The target is a type II toxin-antitoxin system HicA family toxin.

Target sequence: MGTRKNRAIQRALLKKGFQQHNSKDIKLTLYHNGKKTRIVTWVSHGTKEISDKLIGIMAKQLKIEKSEFEDLVDCALSEQGLIDIYLDRWIQF

Starting minibinder sequence: SNNEEYINFIKNIVEDDDVTPEFLTDLFAAAQDLLADQPEGSKLAKKLKKLLKSIRKRMKELQ

Here is the predicted structure of the unmutated complex.
Amino acid sequence: MGTRKNRAIQRALLKKGFQQHNSKDIKLTLYHNGKKTRIVTWVSHGTKEISDKLIGIMAKQLKIEKSEFEDLVDCALSEQGLIDIYLDRWIQF
Amino acid sequence: SNNEEYINFIKNIVEDDDVTPEFLTDLFAAAQDLLADQPEGSKLAKKLKKLLKSIRKRMKELQ
């Protein structure tokens, strides 16, 4: 609750079709129609609050704008909304 | 600090088996931008130079 934290981002992405694999950091992979996509991002274990620069990196990993990433986390952009962005922009996933 | 966490975050991704050359290019650019903001010879600048070398090495491994 309150500030945007690694845990909040992780939980939000898990609700949006991402599945977690553990590595040195938390790795999240988007699945669509039961199939693993190429869309992968990482969330740090050790960061309580995520910096503006790290948010930008995560948005790039998802191949979307920073504002769209923030909408995804804040539930203003749905899982299907994310997929529609990829289809509309001809982004391979 | 945010900068130290940022370097560690990038370092861990560079070492991940699933990292792509496309993403390594983005991480390289991000590390370069951060290096440009640092005083020459600072502790953080030295860490960033090592990080940039590791990213290039990883990119070559994936070719």

All structures and binding outcomes here come from computation, and none has been measured.

Design 1 makes F23N in the binder's second helix, and predicted affinity increases. The starting design cannot be placed reliably on the target, so Phe23 has no contacts to compare. With Asn23 the binder finds a position in which the new side chain just reaches the target's Trp42 and Gln61. Such light contacts do not explain the gain by themselves. This design becomes the running best.

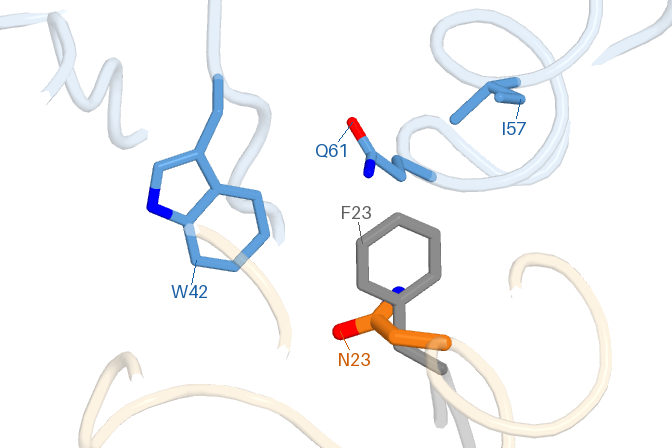
F23N with target Trp42, Ile57 and Gln61; in the close-ups, the old side chain is gray, the new one orange and the target's residues blue. Only one of the repeated predictions is pictured each time, with dashes for its possible hydrogen bonds; the description keeps to bonds found in a majority of the models.

Design 2 adds L34Q, farther along the second helix, and computed binding is essentially unchanged. Leu34 only grazes the target's Lys53, whereas Gln34 rests against it and forms a hydrogen bond. Elsewhere, binder Glu5 loses its packing and salt bridge with target Lys48, which may cancel the local gain. The mutation is not kept.

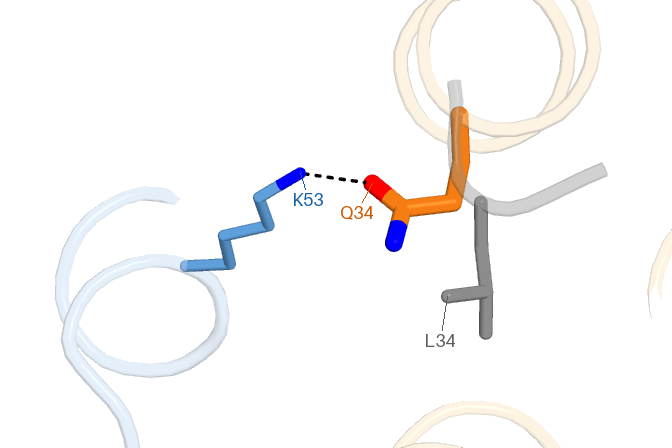
L34Q beside target Lys53.

Design 3 tries L34W at the same position, with a neutral predicted effect. The broad indole ring lies against target Lys53 more fully than leucine does, but binder Tyr6 loses contact with target Lys53 and Ile57. Again, contact gained in one place seems to be paid for in another. Leu34 stays.

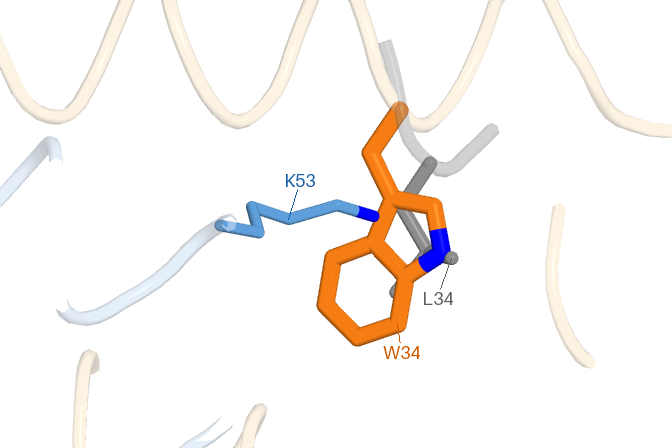
L34W beside target Lys53.

Design 4 makes D16S in the loop between the first two helices, and computed binding goes down sharply. Binder Asp16 sits against the target's Lys27 and Trp42, forming a salt bridge with the lysine and a hydrogen bond with the tryptophan. With serine, the complex has no dependable arrangement. Serine is shorter and uncharged, so the likely reading is that the carboxylate anchors this loop. Asp16 is retained.

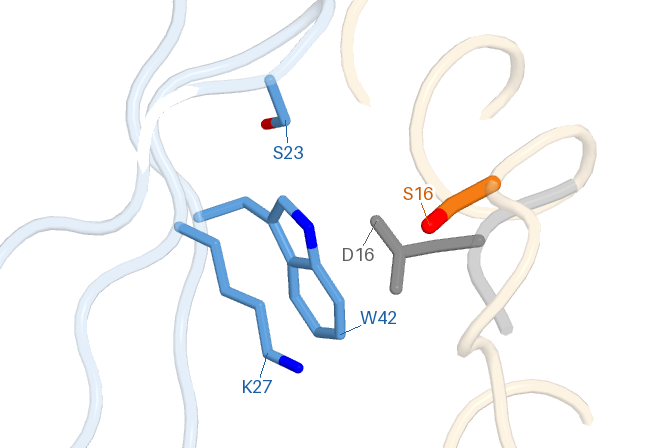
D16S with target Ser23, Lys27 and Trp42.

Design 5 pairs N2K with I13S in the first helix, and the predicted effect is positive. Binder Asn2 has no consistent partner, while Lys2 brushes target Thr3, Glu49 and Ser51. At position 13, isoleucine's packing against target Trp42 gives way to a hydrogen bond from serine to target Gln61.

The binder also moves. Its Glu5 and Asn8 gain hydrogen bonds to target Ser44 and Asp25, respectively, and its Phe9 exchanges target Val43 for Ile57. Binder Asn12 and Glu15 let go of target Lys24. The benefit may come from this new seating, and neither mutation can be credited alone. Both are carried forward.

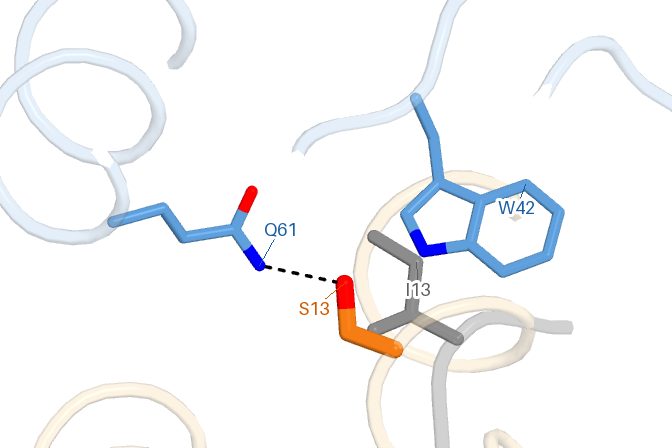
I13S with target Trp42 and Gln61.

Design 6 combines Y6L, F9L, D37E and K53R, and predicted affinity increases. In the first helix, Leu6 keeps the tyrosine's contacts with target Lys53 and Ile57 but not Leu54. Leu9 keeps the phenylalanine's contacts with target Trp42, Leu54, Ile57 and Gln61 but not Met58. In the second helix, Glu37 preserves the aspartate's salt bridge to target Lys53. The binder's own position 53, in the third helix, has no lasting target contact before or after.

The gain comes despite losing the hydrogen bond from binder Asn8 to target Asp25 and the salt bridge from binder Asp33 to target Lys53. Leucines may fit this largely hydrophobic patch better than aromatic rings, though this design does not separate the mutations. All four enter the running best.

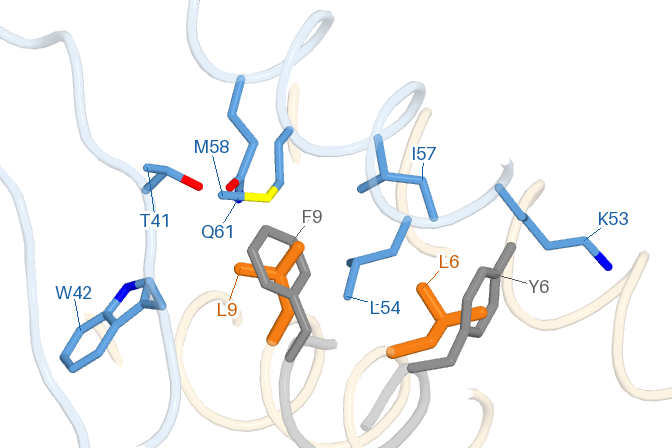
F9L and Y6L with target residues including Trp42, Lys53, Leu54, Ile57 and Gln61.

Design 7 introduces E5A and P39K, and computed binding goes down. In the first helix, Glu5 hydrogen-bonds to target Ser44 and lies against Lys48, whereas Ala5 only skims target Ser44 and Leu54. Binder position 39, in a loop, makes no regular contact as either residue. Losing the glutamate's polar contact is a plausible cause, but removing a proline could also loosen the loop. Neither mutation is kept.

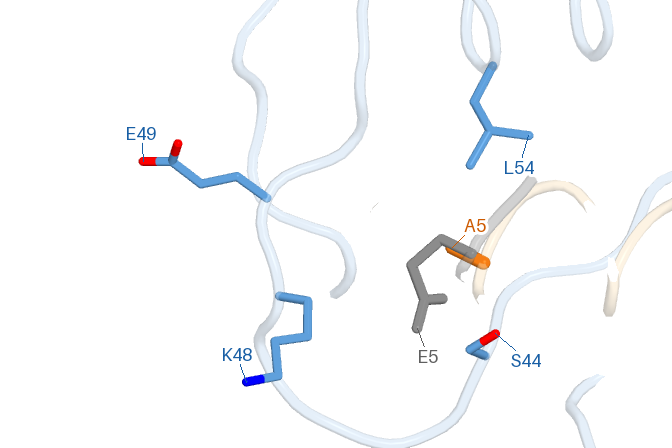
E5A with target Ser44, Lys48, Glu49 and Leu54.

Design 8 places N12Y in the first helix, and the predicted effect is strongly negative. Asn12 touches target Asp25 and Trp42 and hydrogen-bonds to the aspartate. Tyr12 touches both and reaches target Lys24, but the hydrogen bond is gone. New packing of binder Glu5 against target Ile50, and of binder Leu6 against target Leu54, does not compensate. The site appears to suit a compact hydrogen-bond donor better than a large ring, and Asn12 stays.

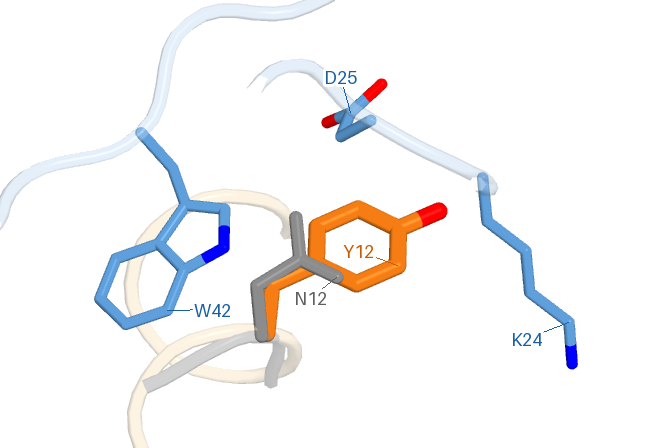
N12Y with target Lys24, Asp25 and Trp42.

Design 9 carries K2E, E5A, S13I and L27F, and predicted affinity decreases by a large margin. Glu2 keeps the lysine's contact with target Ser51 and adds a hydrogen bond to it. Ala5 gives up the glutamate's contacts with target Ser44 and Lys48. Ile13 trades the serine's hydrogen bond to target Gln61 for packing against Trp42. In the second helix, Phe27 presses on target Ile57 and Gln61, which Leu27 only grazes.

The binder shifts as well: its Leu6 gains target Leu54, its Leu9 moves from target Ile57 and Gln61 to Asp25 and Val43, and its Asn12 no longer packs against target Asp25. E5A is shared with design 7, which makes it a suspect, but it is isolated in neither design. The whole set is dropped.

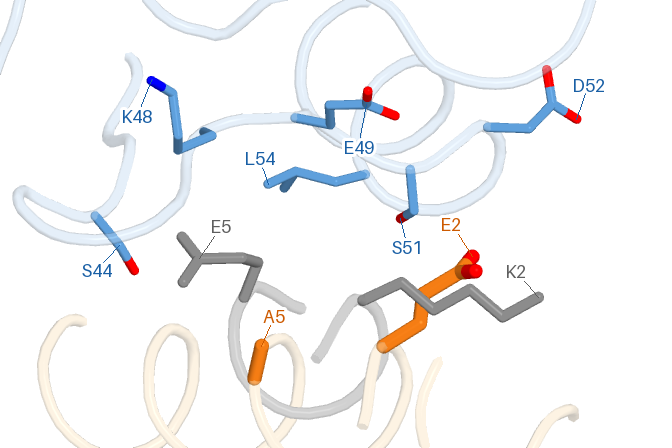
E5A and K2E with target residues including Ser44, Lys48 and Ser51.

Design 10 makes D26I in the second helix, and computed binding goes up. Asp26 lies against target Lys60 without a salt bridge, while Ile26 covers both Lys60 and Gln61. Binder Asn23 now packs against and hydrogen-bonds to target Gln61, and binder Leu6 gains target Leu54. In exchange, binder Ser13 loses its hydrogen bond to Gln61, and binder Lys2 and Leu9 lose target Ser51 and Ile57, respectively. Lysine and glutamine have nonpolar stems beneath their polar tips, and isoleucine probably suits those stems better than a carboxylate does. Ile26 joins the running best.

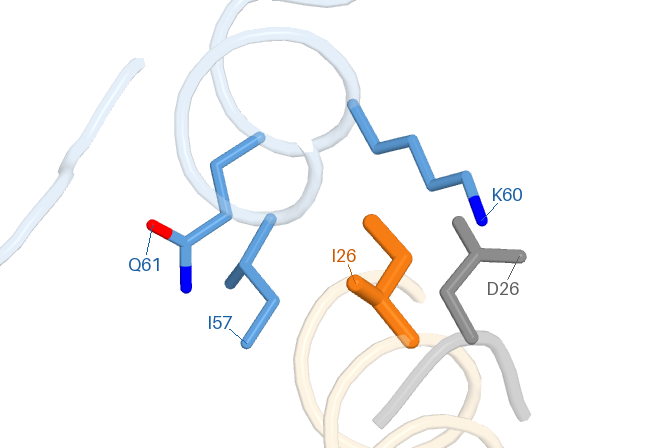
D26I with target Ile57, Lys60 and Gln61.

Design 11 combines L9M with the reversal I26D, and predicted affinity decreases steeply. In the running best, Leu9 nestles among target Asp25, Trp42, Val43 and Leu54. Met9 keeps Trp42 and Leu54 but exchanges the others for target Met58 and Gln61. Asp26 contacts only target Lys60. Binder Lys2 regains target Ser51, while binder Leu6 and Asn23 lose their packing against target Leu54 and Gln61, respectively. Undoing D26I likely explains part of the loss, and methionine may add to it. Neither mutation is kept.

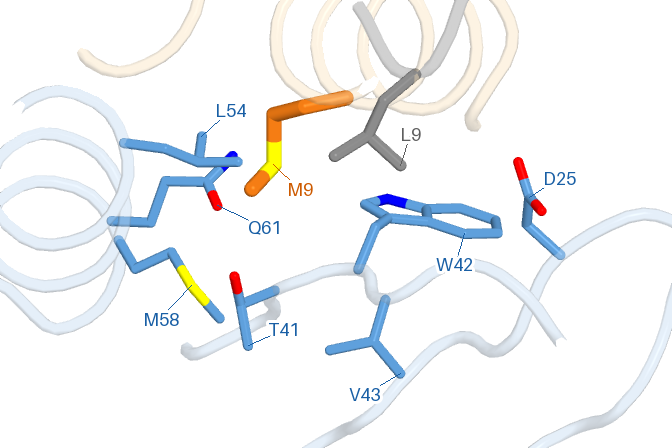
L9M with target residues including Asp25, Trp42, Val43, Leu54, Met58 and Gln61.

Design 12 tries I26Y, with a large negative predicted effect. Ile26 fits against target Lys60 and Gln61, but with tyrosine the binder can no longer be positioned with confidence, leaving no new contacts to inspect. Taken with the aspartate results, this suggests that the position suits a medium-sized nonpolar side chain and that a phenol ring is too bulky. Ile26 remains.

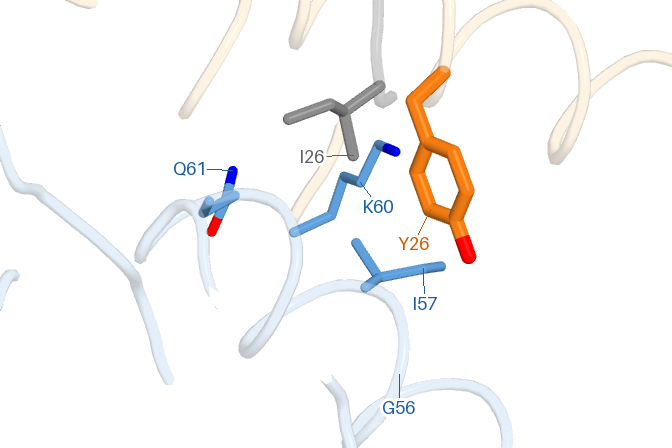
I26Y with target Gly56, Ile57, Lys60 and Gln61.

Design 13 makes A30V in the second helix, and computed binding goes down a long way. Both side chains rest on target Ile57, but with valine, binder Leu6 loses target Leu54. The contacts explain little of so large a drop. The extra methyl groups may push a close-fitting surface apart, and a beta-branched residue is also less favorable in a helix than alanine. Ala30 is retained.

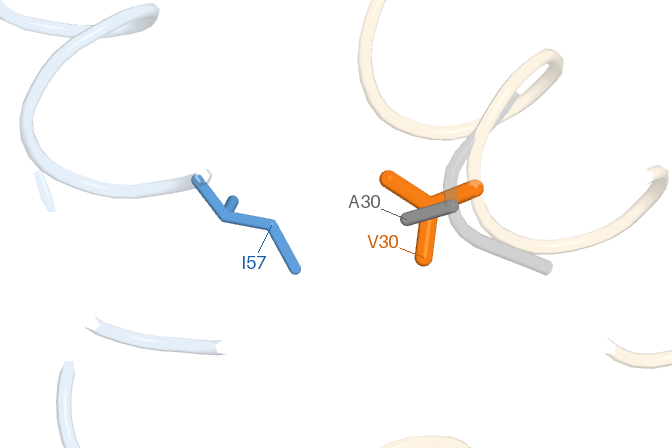
A30V beside target Ile57.

Design 14 brings E4A and L9F into the first helix, and predicted affinity decreases greatly. Binder position 4 has no persistent target contact either way. Phe9, like Met9 earlier, keeps target Trp42 and Leu54 but leaves Asp25 and Val43 for Met58 and Gln61. Binder Glu5 gains hydrogen bonds to target Ser51, including its backbone, and contact with target Leu54, without rescuing the design. The repeated pattern points toward leucine as the better shape at position 9, although both replacements come with a second mutation. The running best is unchanged.

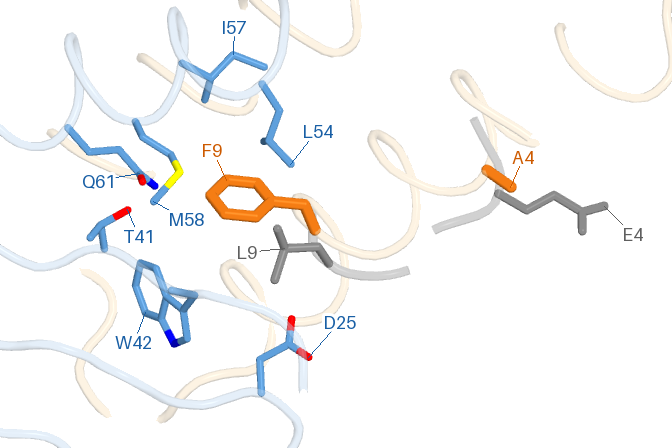
L9F and E4A with target residues including Asp25, Trp42, Leu54, Met58 and Gln61.

Design 15 makes S13K, and the predicted effect is strongly negative. In the running best, Ser13 sits against target Trp42. Lys13 keeps that contact and adds a salt bridge to target Asp25. However, binder Asn12 loses its hydrogen bond to the same aspartate, and binder Leu6 and Leu9 lose target Ile57 and Trp42, respectively. The long lysine seems to compete with Asn12 and disturb nearby packing, costing more than the new charge pair returns. Ser13 stays.

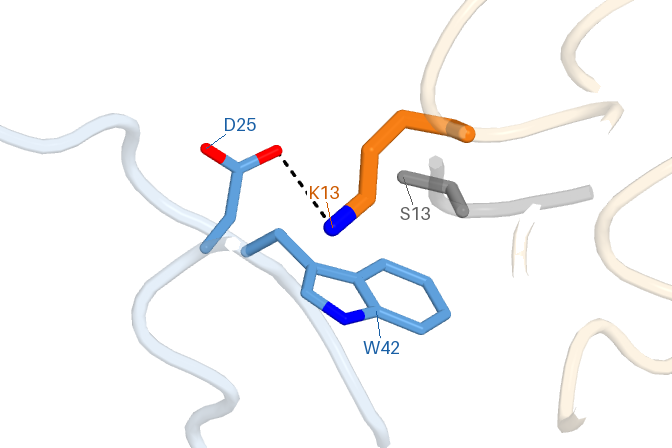
S13K with target Asp25 and Trp42.

Design 16 puts V19I in the loop after the first helix, and computed binding goes up. Valine and isoleucine both lean on target Trp42, so no new partner accounts for the gain. The additional carbon may simply fill the space beside the indole ring more completely. Ile19 is carried forward.

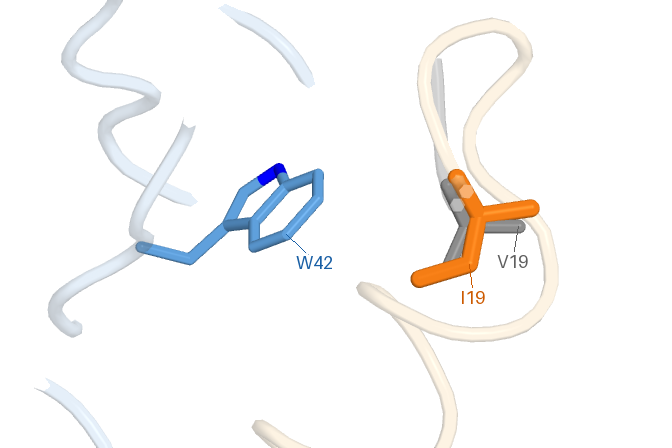
V19I beside target Trp42.

Design 17 pairs E15W with D18Y, and predicted affinity decreases sharply. At the end of the first helix, Glu15 forms a salt bridge with target Lys24, whereas Trp15 finds no stable partner. In the loop, Asp18 lies against target Lys27 and forms salt bridges with it and Lys36, while Tyr18 only brushes them. Binder Asp16 also loses its packing against Lys27. These lysines appear to favor acidic partners over aromatic ones, though each mutation's share is unknown. Both are discarded.

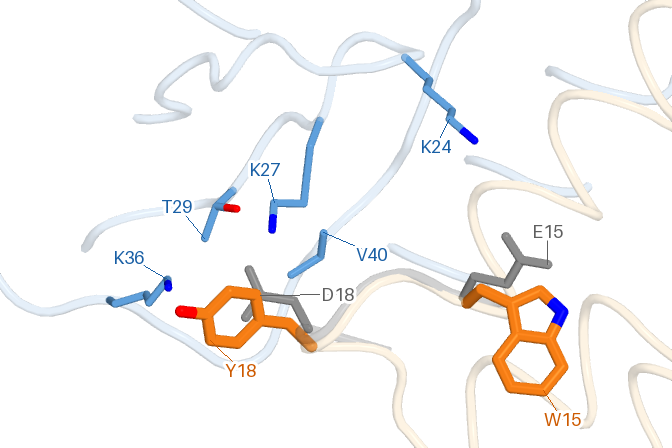
D18Y and E15W with target Lys24, Lys27, Thr29, Lys36 and Val40.

Design 18 tries S13V, and computed binding stays about level. Valine touches target Trp42 as serine does, while binder Glu5 loses a hydrogen bond to target Thr47 and binder Ile19 loses contact with Trp42. The contacts do not show why those losses cost so little. Set beside S13K, the result suggests that position 13 tolerates small side chains, polar or not. Ser13 is kept.

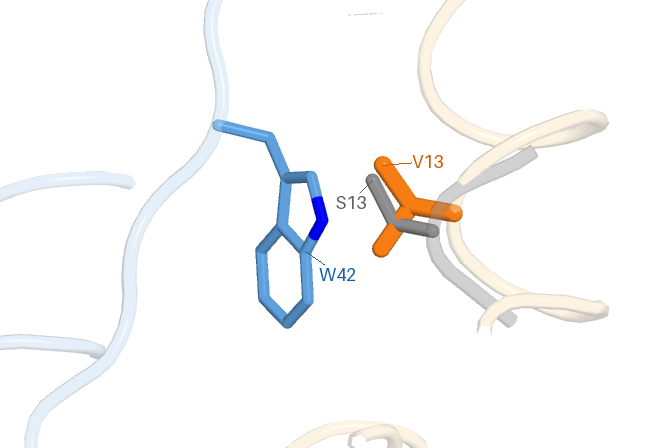
S13V beside target Trp42.

The overall best is design 16, which carries N2K, Y6L, F9L, I13S, V19I, F23N, D26I, D37E and K53R. Its predicted binding is far better than that of the starting design, and its interface is modelled with confidence.

Final sequence: SKNEELINLIKNSVEDDDITPENLTILFAAAQDLLAEQPEGSKLAKKLKKLLRSIRKRMKELQ

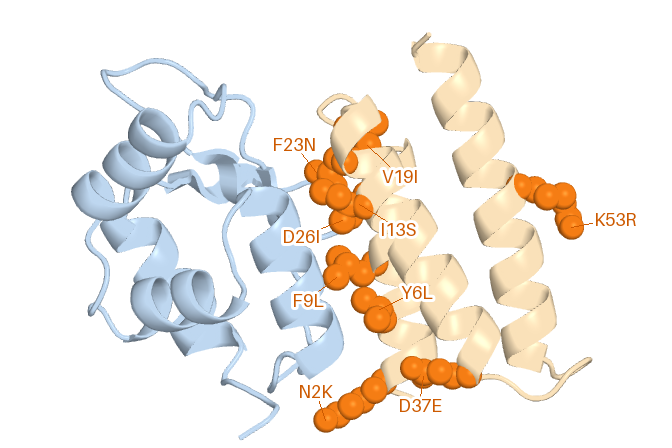
The whole final complex, with the target in pale blue, the binder in pale orange and the side chains that differ from the start as orange spheres.

The predictions favor a binder that covers the target's Trp42, Leu54 and Ile57 with aliphatic side chains of closely matched size. That means leucine at binder positions 6 and 9 (on evidence from combined mutations), isoleucine at 19 and alanine at 30. A small residue such as serine or valine suits position 13, and isoleucine at 26 extends the packing across target Lys60 and Gln61.

Around this core, they favor compact hydrogen-bonding groups and acids. Binder Asn12 pairs with target Asp25, Asn23 with target Gln61, and Glu5 with target Thr47. Binder Asp16, which engages target Lys27 and Trp42, is the best-supported charged anchor, flanked by Glu15 facing target Lys24 and Asp18 facing target Lys27 and Lys36. Binder Glu22 and Glu37 form salt bridges with target Lys63 and Lys53, although their individual worth is untested. Position 34 accepts leucine, glutamine or tryptophan about equally.

The predictions disfavor tyrosine at binder position 12 or 26, lysine at 13, valine at 30 and removal of the loop's acids. Less certainly, they also disfavor alanine at 5 and methionine or phenylalanine at 9. On this target, an added contact often fails to raise predicted affinity when it displaces a well-placed hydrogen bond or disturbs the surrounding packing.